Binder design against a DUF6883 domain-containing protein

The target is a DUF6883 domain-containing protein, with the sequence: MKIPNNNLSFVADNKITEYLLSDIHEIGKHKADFFKRFGFDLSDVETFKYSLIQHSIDRDIEETKDSDFGIKYELKCEIKTPDDRNPCIVTVWIVENGQEEPKLVTAYPAK

The starting minibinder is: MLKEMLRIAEDAGSDPEVREYFEKIIRENPGDKEAQGEKLIKLFKPMFDEAGMARYKKAYEKYLAQ

Predicted structure:
Amino acid sequence: MKIPNNNLSFVADNKITEYLLSDIHEIGKHKADFFKRFGFDLSDVETFKYSLIQHSIDRDIEETKDSDFGIKYELKCEIKTPDDRNPCIVTVWIVENGQEEPKLVTAYPAK
Amino acid sequence: MLKEMLRIAEDAGSDPEVREYFEKIIRENPGDKEAQGEKLIKLFKPMFDEAGMARYKKAYEKYLAQ
Repeated sequence: MKIPNNNLSFVADNKITEYLLSDIHEIGKHKADFFKRFGFDLSDVETFKYSLIQHSIDRDIEETKDSDFGIKYELKCEIKTPDDRNPCIVTVWIVENGQEEPKLVTAYPAK
Repeated sequence: MLKEMLRIAEDAGSDPEVREYFEKIIRENPGDKEAQGEKLIKLFKPMFDEAGMARYKKAYEKYLAQ
């Protein structure tokens, strides 16, 4: 089963630049090391954004959780990467109360 | 108090590392609620969206008032 409204999935640019591909954020730098090894880079934020959005379209719901802010969906596994190794990751999306679009909360390697 | 802040942070962030780094910052700044709060807000700002950060900051203000 797919998350609802995944044709509207949204990834904020600062989530990528200040966190998921940031070399300086204390938690994010470890995620950046992972994603950059598979070919993502800050010189092309749009490629990473597109791969994350595609993950929300292609992958099935692994877990659904209620949140104070809406409904969260955890999706697994393979993300399309520039080097075609397509590692297994988790992406977490939220549909906030009263909103339709899934917004990216975070992404991280599975296990 | 700190438990409520952590619960809100884990809800807003969803990252498995949130608890580890929350506890590290508290441990590294013992007794200094202002330093703890400033460092945690800096850490979480790019991780949470606007609604999550607003709720987290509200809990932080209560923690400071104790």

Nothing here was measured: the structures and the effects on binding are all computed predictions.

Step 1 puts glutamate in place of binder Asp11 and glutamine in place of Met47. Asp11 touches the target's Ser67, Asp68 and Phe69 and forms a salt bridge with Lys72, while Met47 lies against target Tyr19, His25 and Ile27. The predicted effect on binding is unfavorable. Glu11 loses the salt bridge and a hydrogen bond to Ser67, and Gln47 hydrogen-bonds to Tyr19 but leaves His25 and Ile27. Either the longer acid or the lost nonpolar contact could be responsible.

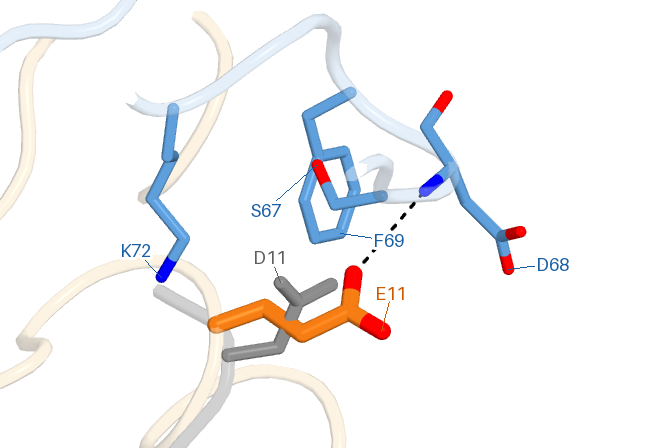
Glutamate in place of Asp11 near target Ser67, Asp68, Phe69 and Lys72, with the old side chain gray, the new one orange and target residues blue. These views use one predicted model apiece and draw its polar contacts as dashes; the text goes by what most predictions agree on, which may be fewer bonds.

Step 2 puts asparagine in place of binder Ser14, which hydrogen-bonds to target Lys72, and tyrosine in place of binder Glu17, which pairs with target Lys31. This yields a binder expected to grip less firmly than the parent sequence. Asn14 bonds to target Glu74 instead, and Tyr17 touches Lys31 without offsetting its charge. Either lost lysine interaction may matter.

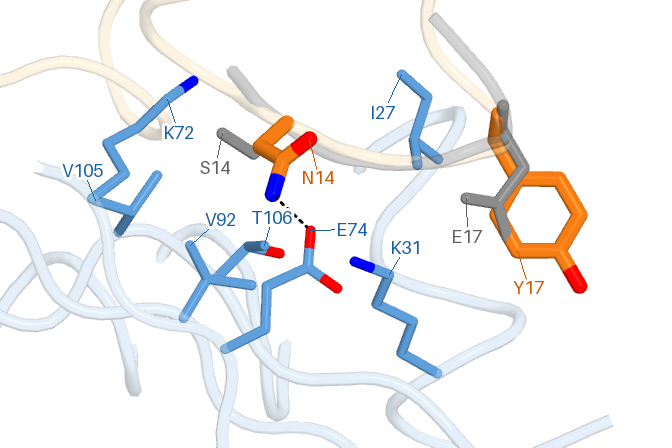
Asparagine in place of Ser14 and tyrosine in place of Glu17, with target Ile27, Lys31, Lys72 and Glu74.

Step 3 tries proline in place of binder Asp11, the partner of target Ser67 and Lys72, and isoleucine in place of binder Arg55, which meets target Asp68 and Phe69. Predicted affinity is sharply down. No reliable bound arrangement emerges, so contacts cannot be read. Proline may distort the first helix, though its effect is not isolated.

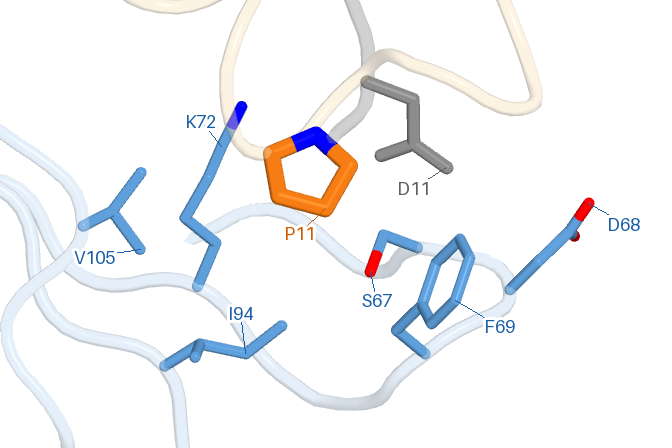
Proline in place of Asp11, with target Ser67, Asp68, Phe69 and Lys72.

Step 4 puts glutamate in place of binder Phe48, a loop residue that only grazes target Lys15. With this edit, computed affinity falls. Glu48 is equally peripheral, but other binder residues lose close contacts with target Tyr19, Asp68 and Phe69. The ring may support the binder's own fold.

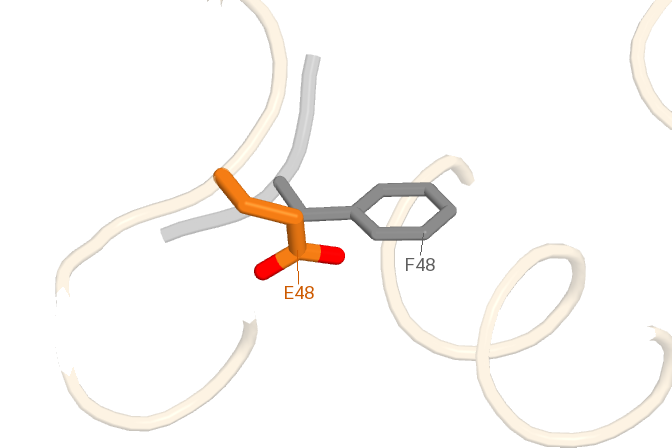
Glutamate in place of Phe48, with no target residue near enough to draw.

Step 5 puts asparagine in place of binder Arg7, which reaches from the first helix to pair with target Asp68. Following the edit, the modelled complex shows essentially unchanged binding. Asn7 makes no lasting target contact, suggesting that this salt bridge is dispensable. The starting design remains the parent sequence.

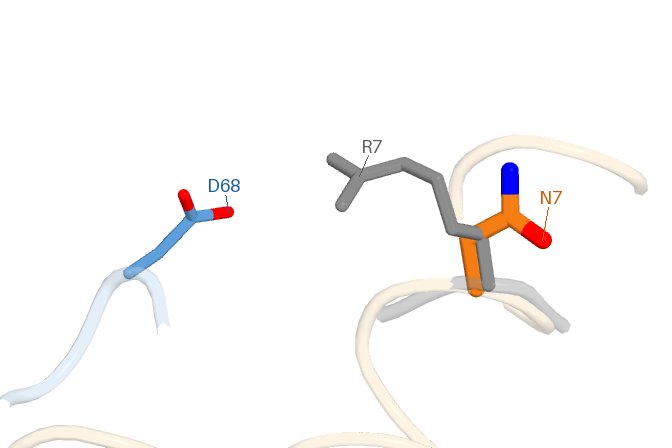
Asparagine in place of Arg7, with target Asp68.

Step 6 puts tyrosine in place of binder Arg55, which sits in the fourth helix, pairs with target Asp68 and touches Phe69. In this variant the predicted interaction is strengthened, and it becomes the parent sequence. Tyr55 rests against both residues without a salt bridge, so a ring may fit this target loop better than arginine does.

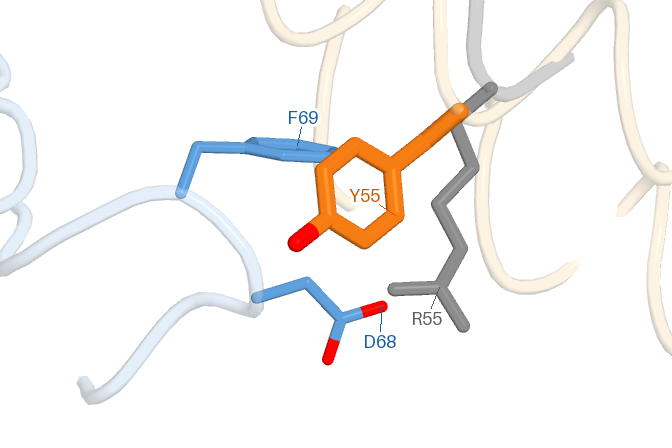
Tyrosine in place of Arg55, with target Asp68 and Phe69.

Step 7 tries phenylalanine in place of binder Tyr55, beside target Asp68 and Phe69. The computed effect on binding is about nil, and tyrosine stays. Phe55 makes the same contacts, which suggests that the hydroxyl adds little.

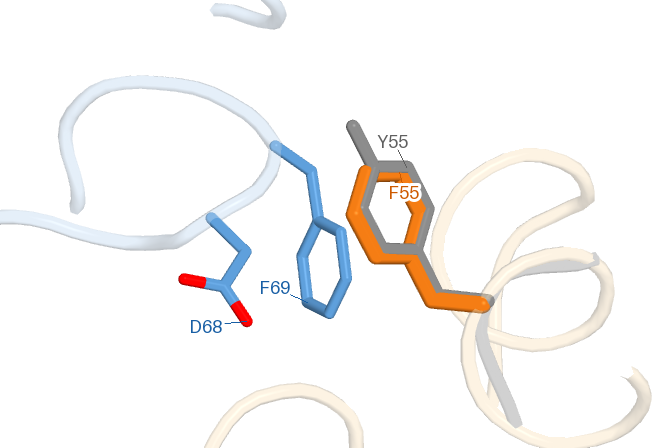
Phenylalanine in place of Tyr55, with target Asp68 and Phe69.

Step 8 combines asparagine in place of binder Ser14, next to target Lys72 and Val92, with glycine in place of binder Pro46, which leans on target Glu18 and His25. The resulting binder is predicted to hold less firmly than the parent sequence. Asn14 bonds to target Lys72 and Glu74, while Gly46 scarcely reaches the target and binder Leu43 loses its nonpolar contact with His25. A looser third helix is a plausible cause, but asparagine may share the blame.

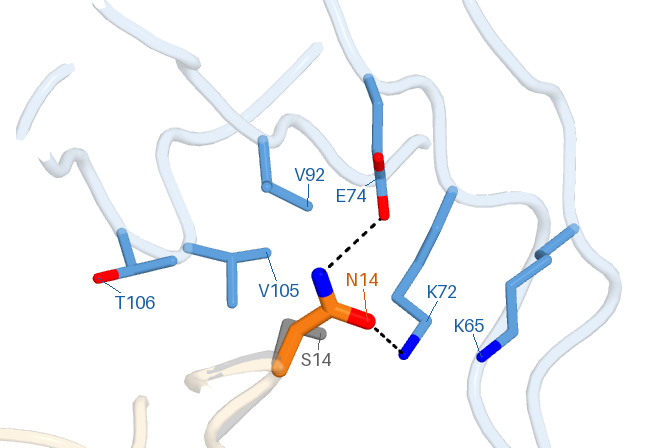
Asparagine in place of Ser14, with target Lys72, Glu74 and Val92.

Step 9 puts methionine in place of binder Ser14, the loop residue bonded to target Lys72. Predicted affinity is roughly flat, and serine stays. Met14 spreads over target Lys72, Glu74, Val92 and Val105, but the serine's hydrogen bond goes, as do others nearby. The added surface contact may offset those losses.

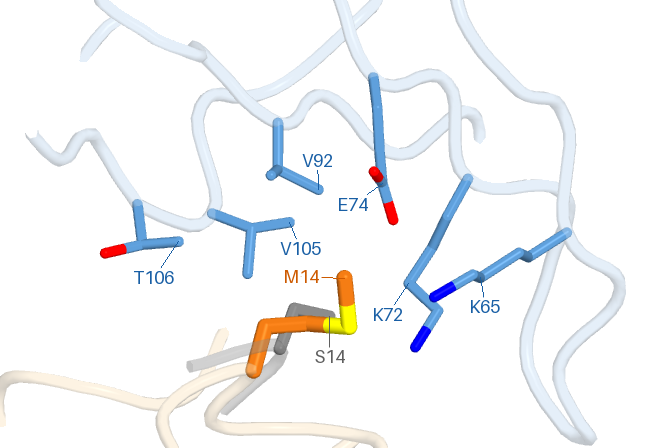
Methionine in place of Ser14, with target Lys72, Glu74, Val92 and Val105.

Step 10 puts lysine in place of binder Tyr55, which touches target Asp68 and Phe69, and glutamate in place of binder Lys62, which has no lasting target contact. With these edits, predicted affinity rises, and both enter the parent sequence. Lys55 restores a salt bridge to Asp68 and still touches Phe69, while Glu62 stays off the interface. Arginine also made that bridge, so it cannot be the whole explanation. Glu62 might help through overall charge or helix stability, and neither edit can be credited alone.

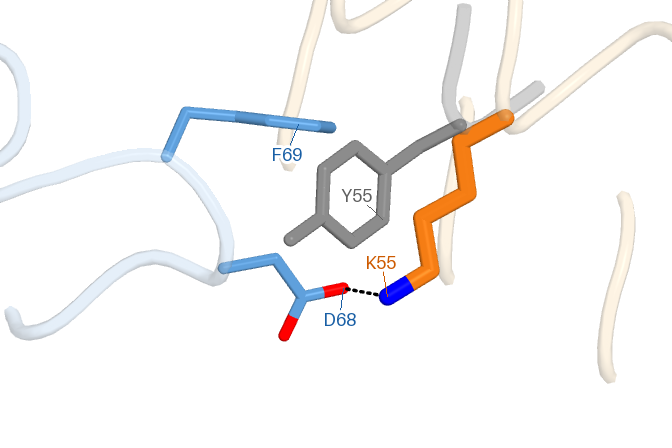
Lysine in place of Tyr55, with target Asp68 and Phe69.

Step 11 puts asparagine in place of binder Asp11, which pairs with target Lys72 but also lies near the like charge of target Asp68. Following the edit, the modelled complex shows severely impaired binding. Asn11 keeps the hydrogen bonds involving backbone but loses the salt bridge and the bond to target Ser67, and binder Glu17 loses its bridge to target Lys31. Since the shape hardly changes, the charge appears to be worth more than any repulsion costs.

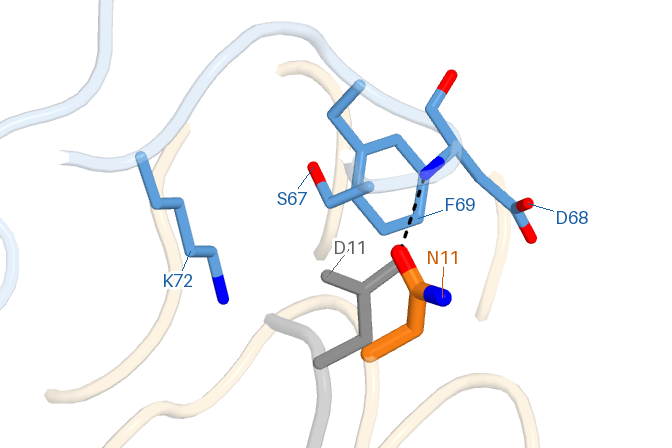
Asparagine in place of Asp11, with target Ser67, Asp68, Phe69 and Lys72.

Step 12 puts valine in place of binder Gly52, a fourth-helix residue that just brushes target Phe69. In this variant the predicted interaction is greatly weakened. Val52 meets Phe69, but binder Asp11 and Ala51 lose that ring, and Asp11 loses its bridge to target Lys72. The added bulk probably wedges the target loop out of position.

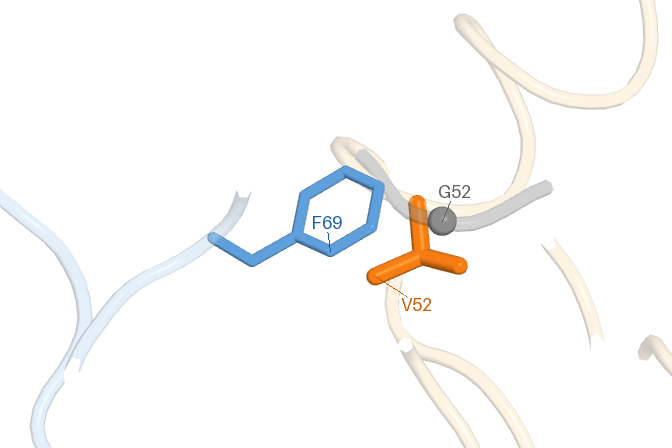
Valine in place of Gly52, with target Phe69.

Step 13 tries valine in place of binder Ser14, which bonds to target Lys72 and here touches Val92 and Val105. The computed effect on binding is strongly unfavorable. Val14 touches these residues and target Thr106, without the hydrogen bond. Methionine gave up that bond at no evident cost in an earlier parent sequence, so valine's branching close to the backbone may be what this loop cannot accommodate.

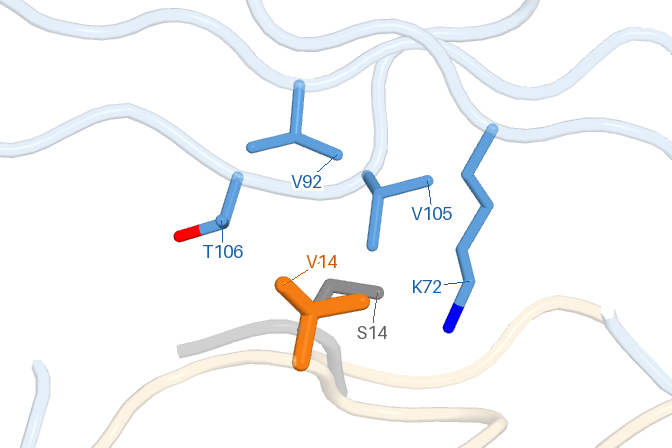
Valine in place of Ser14, with target Lys72, Val92, Val105 and Thr106.

Step 14 puts asparagine in place of binder Gly13, a loop residue in faint contact with target Val105 and Thr106. This yields a binder expected to grip more firmly, and it becomes the parent sequence. Asn13 hydrogen-bonds to target Tyr19 and the Val105 backbone, and binder Glu17 gains a bond to target His30. The amide seems to fill unused space with polar partners in reach, outweighing the bonds lost by binder Asp15 and Tyr21.

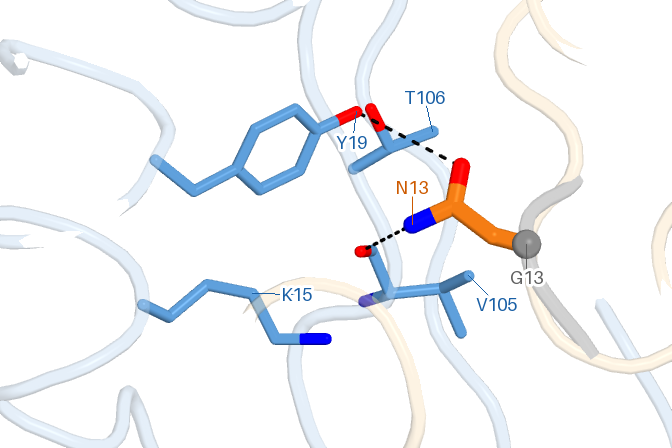
Asparagine in place of Gly13, with target Lys15, Tyr19, Val105 and Thr106.

Step 15 puts threonine in place of binder Pro16, which rests against target Tyr108. Predicted affinity is steeply down. Thr16 still touches Tyr108, but binder Asn13 and Glu17 lose their respective bonds to target Tyr19 and His30. Proline's rigidity probably holds these neighbors in position.

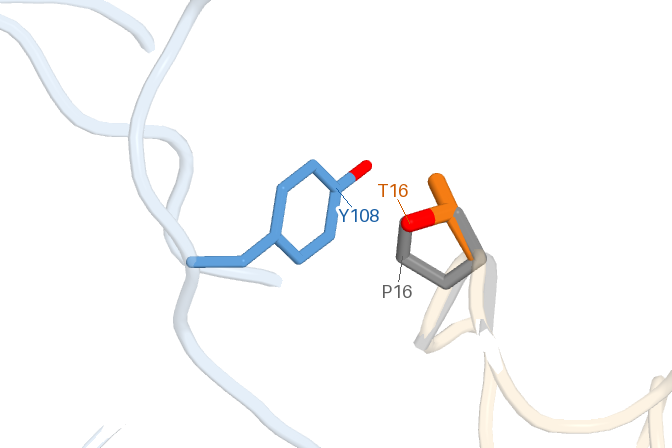
Threonine in place of Pro16, with target Tyr108.

Step 16 puts tyrosine in place of binder Asp11, the salt-bridge partner of target Lys72, and threonine in place of binder Leu43, which covers target His25 and Ile27. With this pair, computed affinity falls a long way. Tyr11 reaches target Ile94 and keeps the bond to Ser67 but cannot form the salt bridge, while Thr43 holds His25 only by a backbone hydrogen bond. The missing charge is a likely cause, as in step 11, though both edits may contribute.

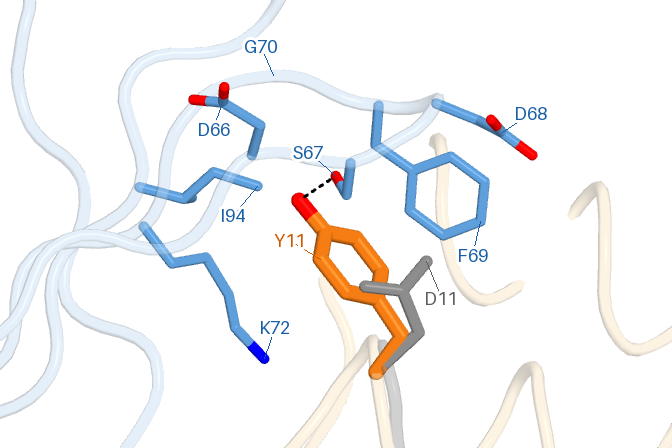
Tyrosine in place of Asp11, with target Ser67, Phe69, Lys72 and Ile94.

Step 17 tries phenylalanine in place of binder Pro16, the neighbor of target Tyr108. Following the edit, the complex shows much poorer predicted binding. Phe16 finds no stable partner, and binder Asn13 loses its hold on target Tyr19 and Val105. As with threonine, a change in loop shape is the likely reason.

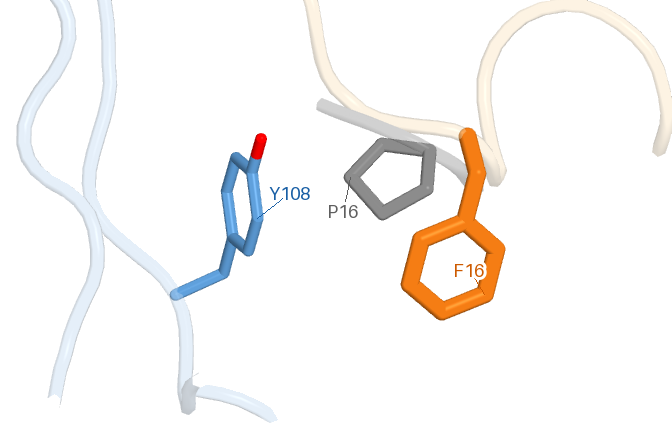
Phenylalanine in place of Pro16, with target Tyr108.

Step 18 puts methionine in place of binder Pro16, beside target Tyr108, and tyrosine in place of binder Asp49, a loop residue that pairs with target Lys103 near Glu96. In this variant the modelled interaction is greatly weakened. Tyr49 lies against target Phe69, Ile94 and Val105, but Met16 leaves the target, binder Asn13 loses its hydrogen bonds and binder Asp11 its salt bridge. Losing proline could suffice, so the effect of Tyr49 remains unknown.

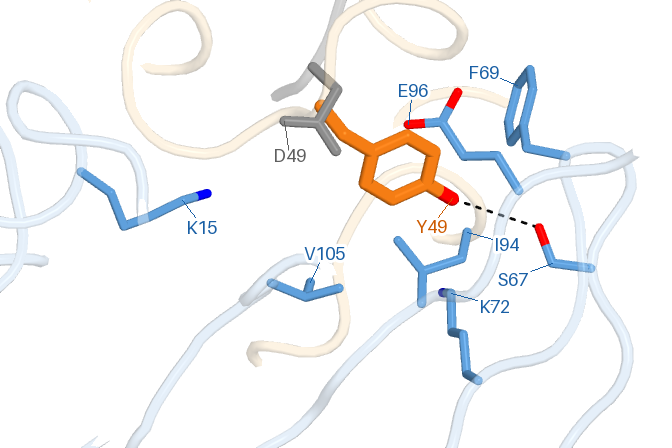
Tyrosine in place of Asp49, with target Phe69, Ile94, Glu96 and Val105.

The best design comes from step 14 and is predicted to bind far better than the start, with a confidently modelled interface. It carries asparagine in place of Gly13, lysine in place of Arg55 and glutamate in place of Lys62.

Its sequence is: MLKEMLRIAEDANSDPEVREYFEKIIRENPGDKEAQGEKLIKLFKPMFDEAGMAKYKKAYEEYLAQ

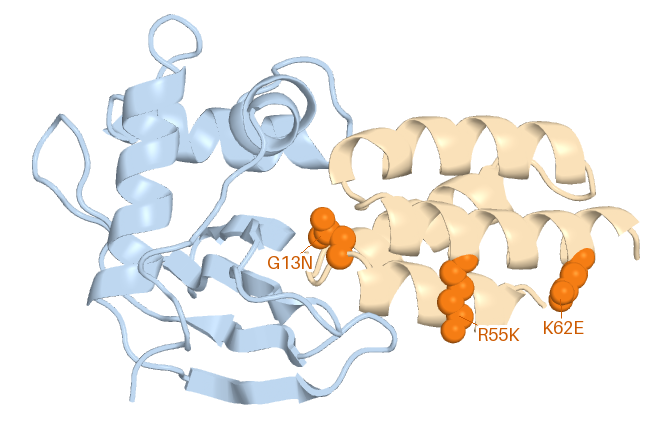
The whole final complex, with the target pale blue, the binder pale orange and side chains that differ from the start as orange spheres.

The predictions favor a binder built around positions 11 to 17. They call for aspartate at 11, facing target Ser67 and Lys72, asparagine at 13 to reach target Tyr19 and the Val105 backbone, and proline at 16 against target Tyr108. Position 14 accepts serine or methionine. The best design also keeps binder Asp15 and Glu17 paired with target Lys31, and nonpolar Leu43, Pro46 and Met47 around target His25, although none of these is tested alone.

Beside target Asp68 and Phe69, the predictions favor glycine at binder position 52 and an aromatic ring at 55 or, better still, Lys55 together with Glu62. The charge at binder position 7 appears optional. They argue against removing the charge at 11, replacing Pro16, putting valine at 14 or 52, or making Phe48 acidic. On this target, new nonpolar contact is not enough to improve predicted binding when it comes with a disturbed network around Asp11 and Asn13.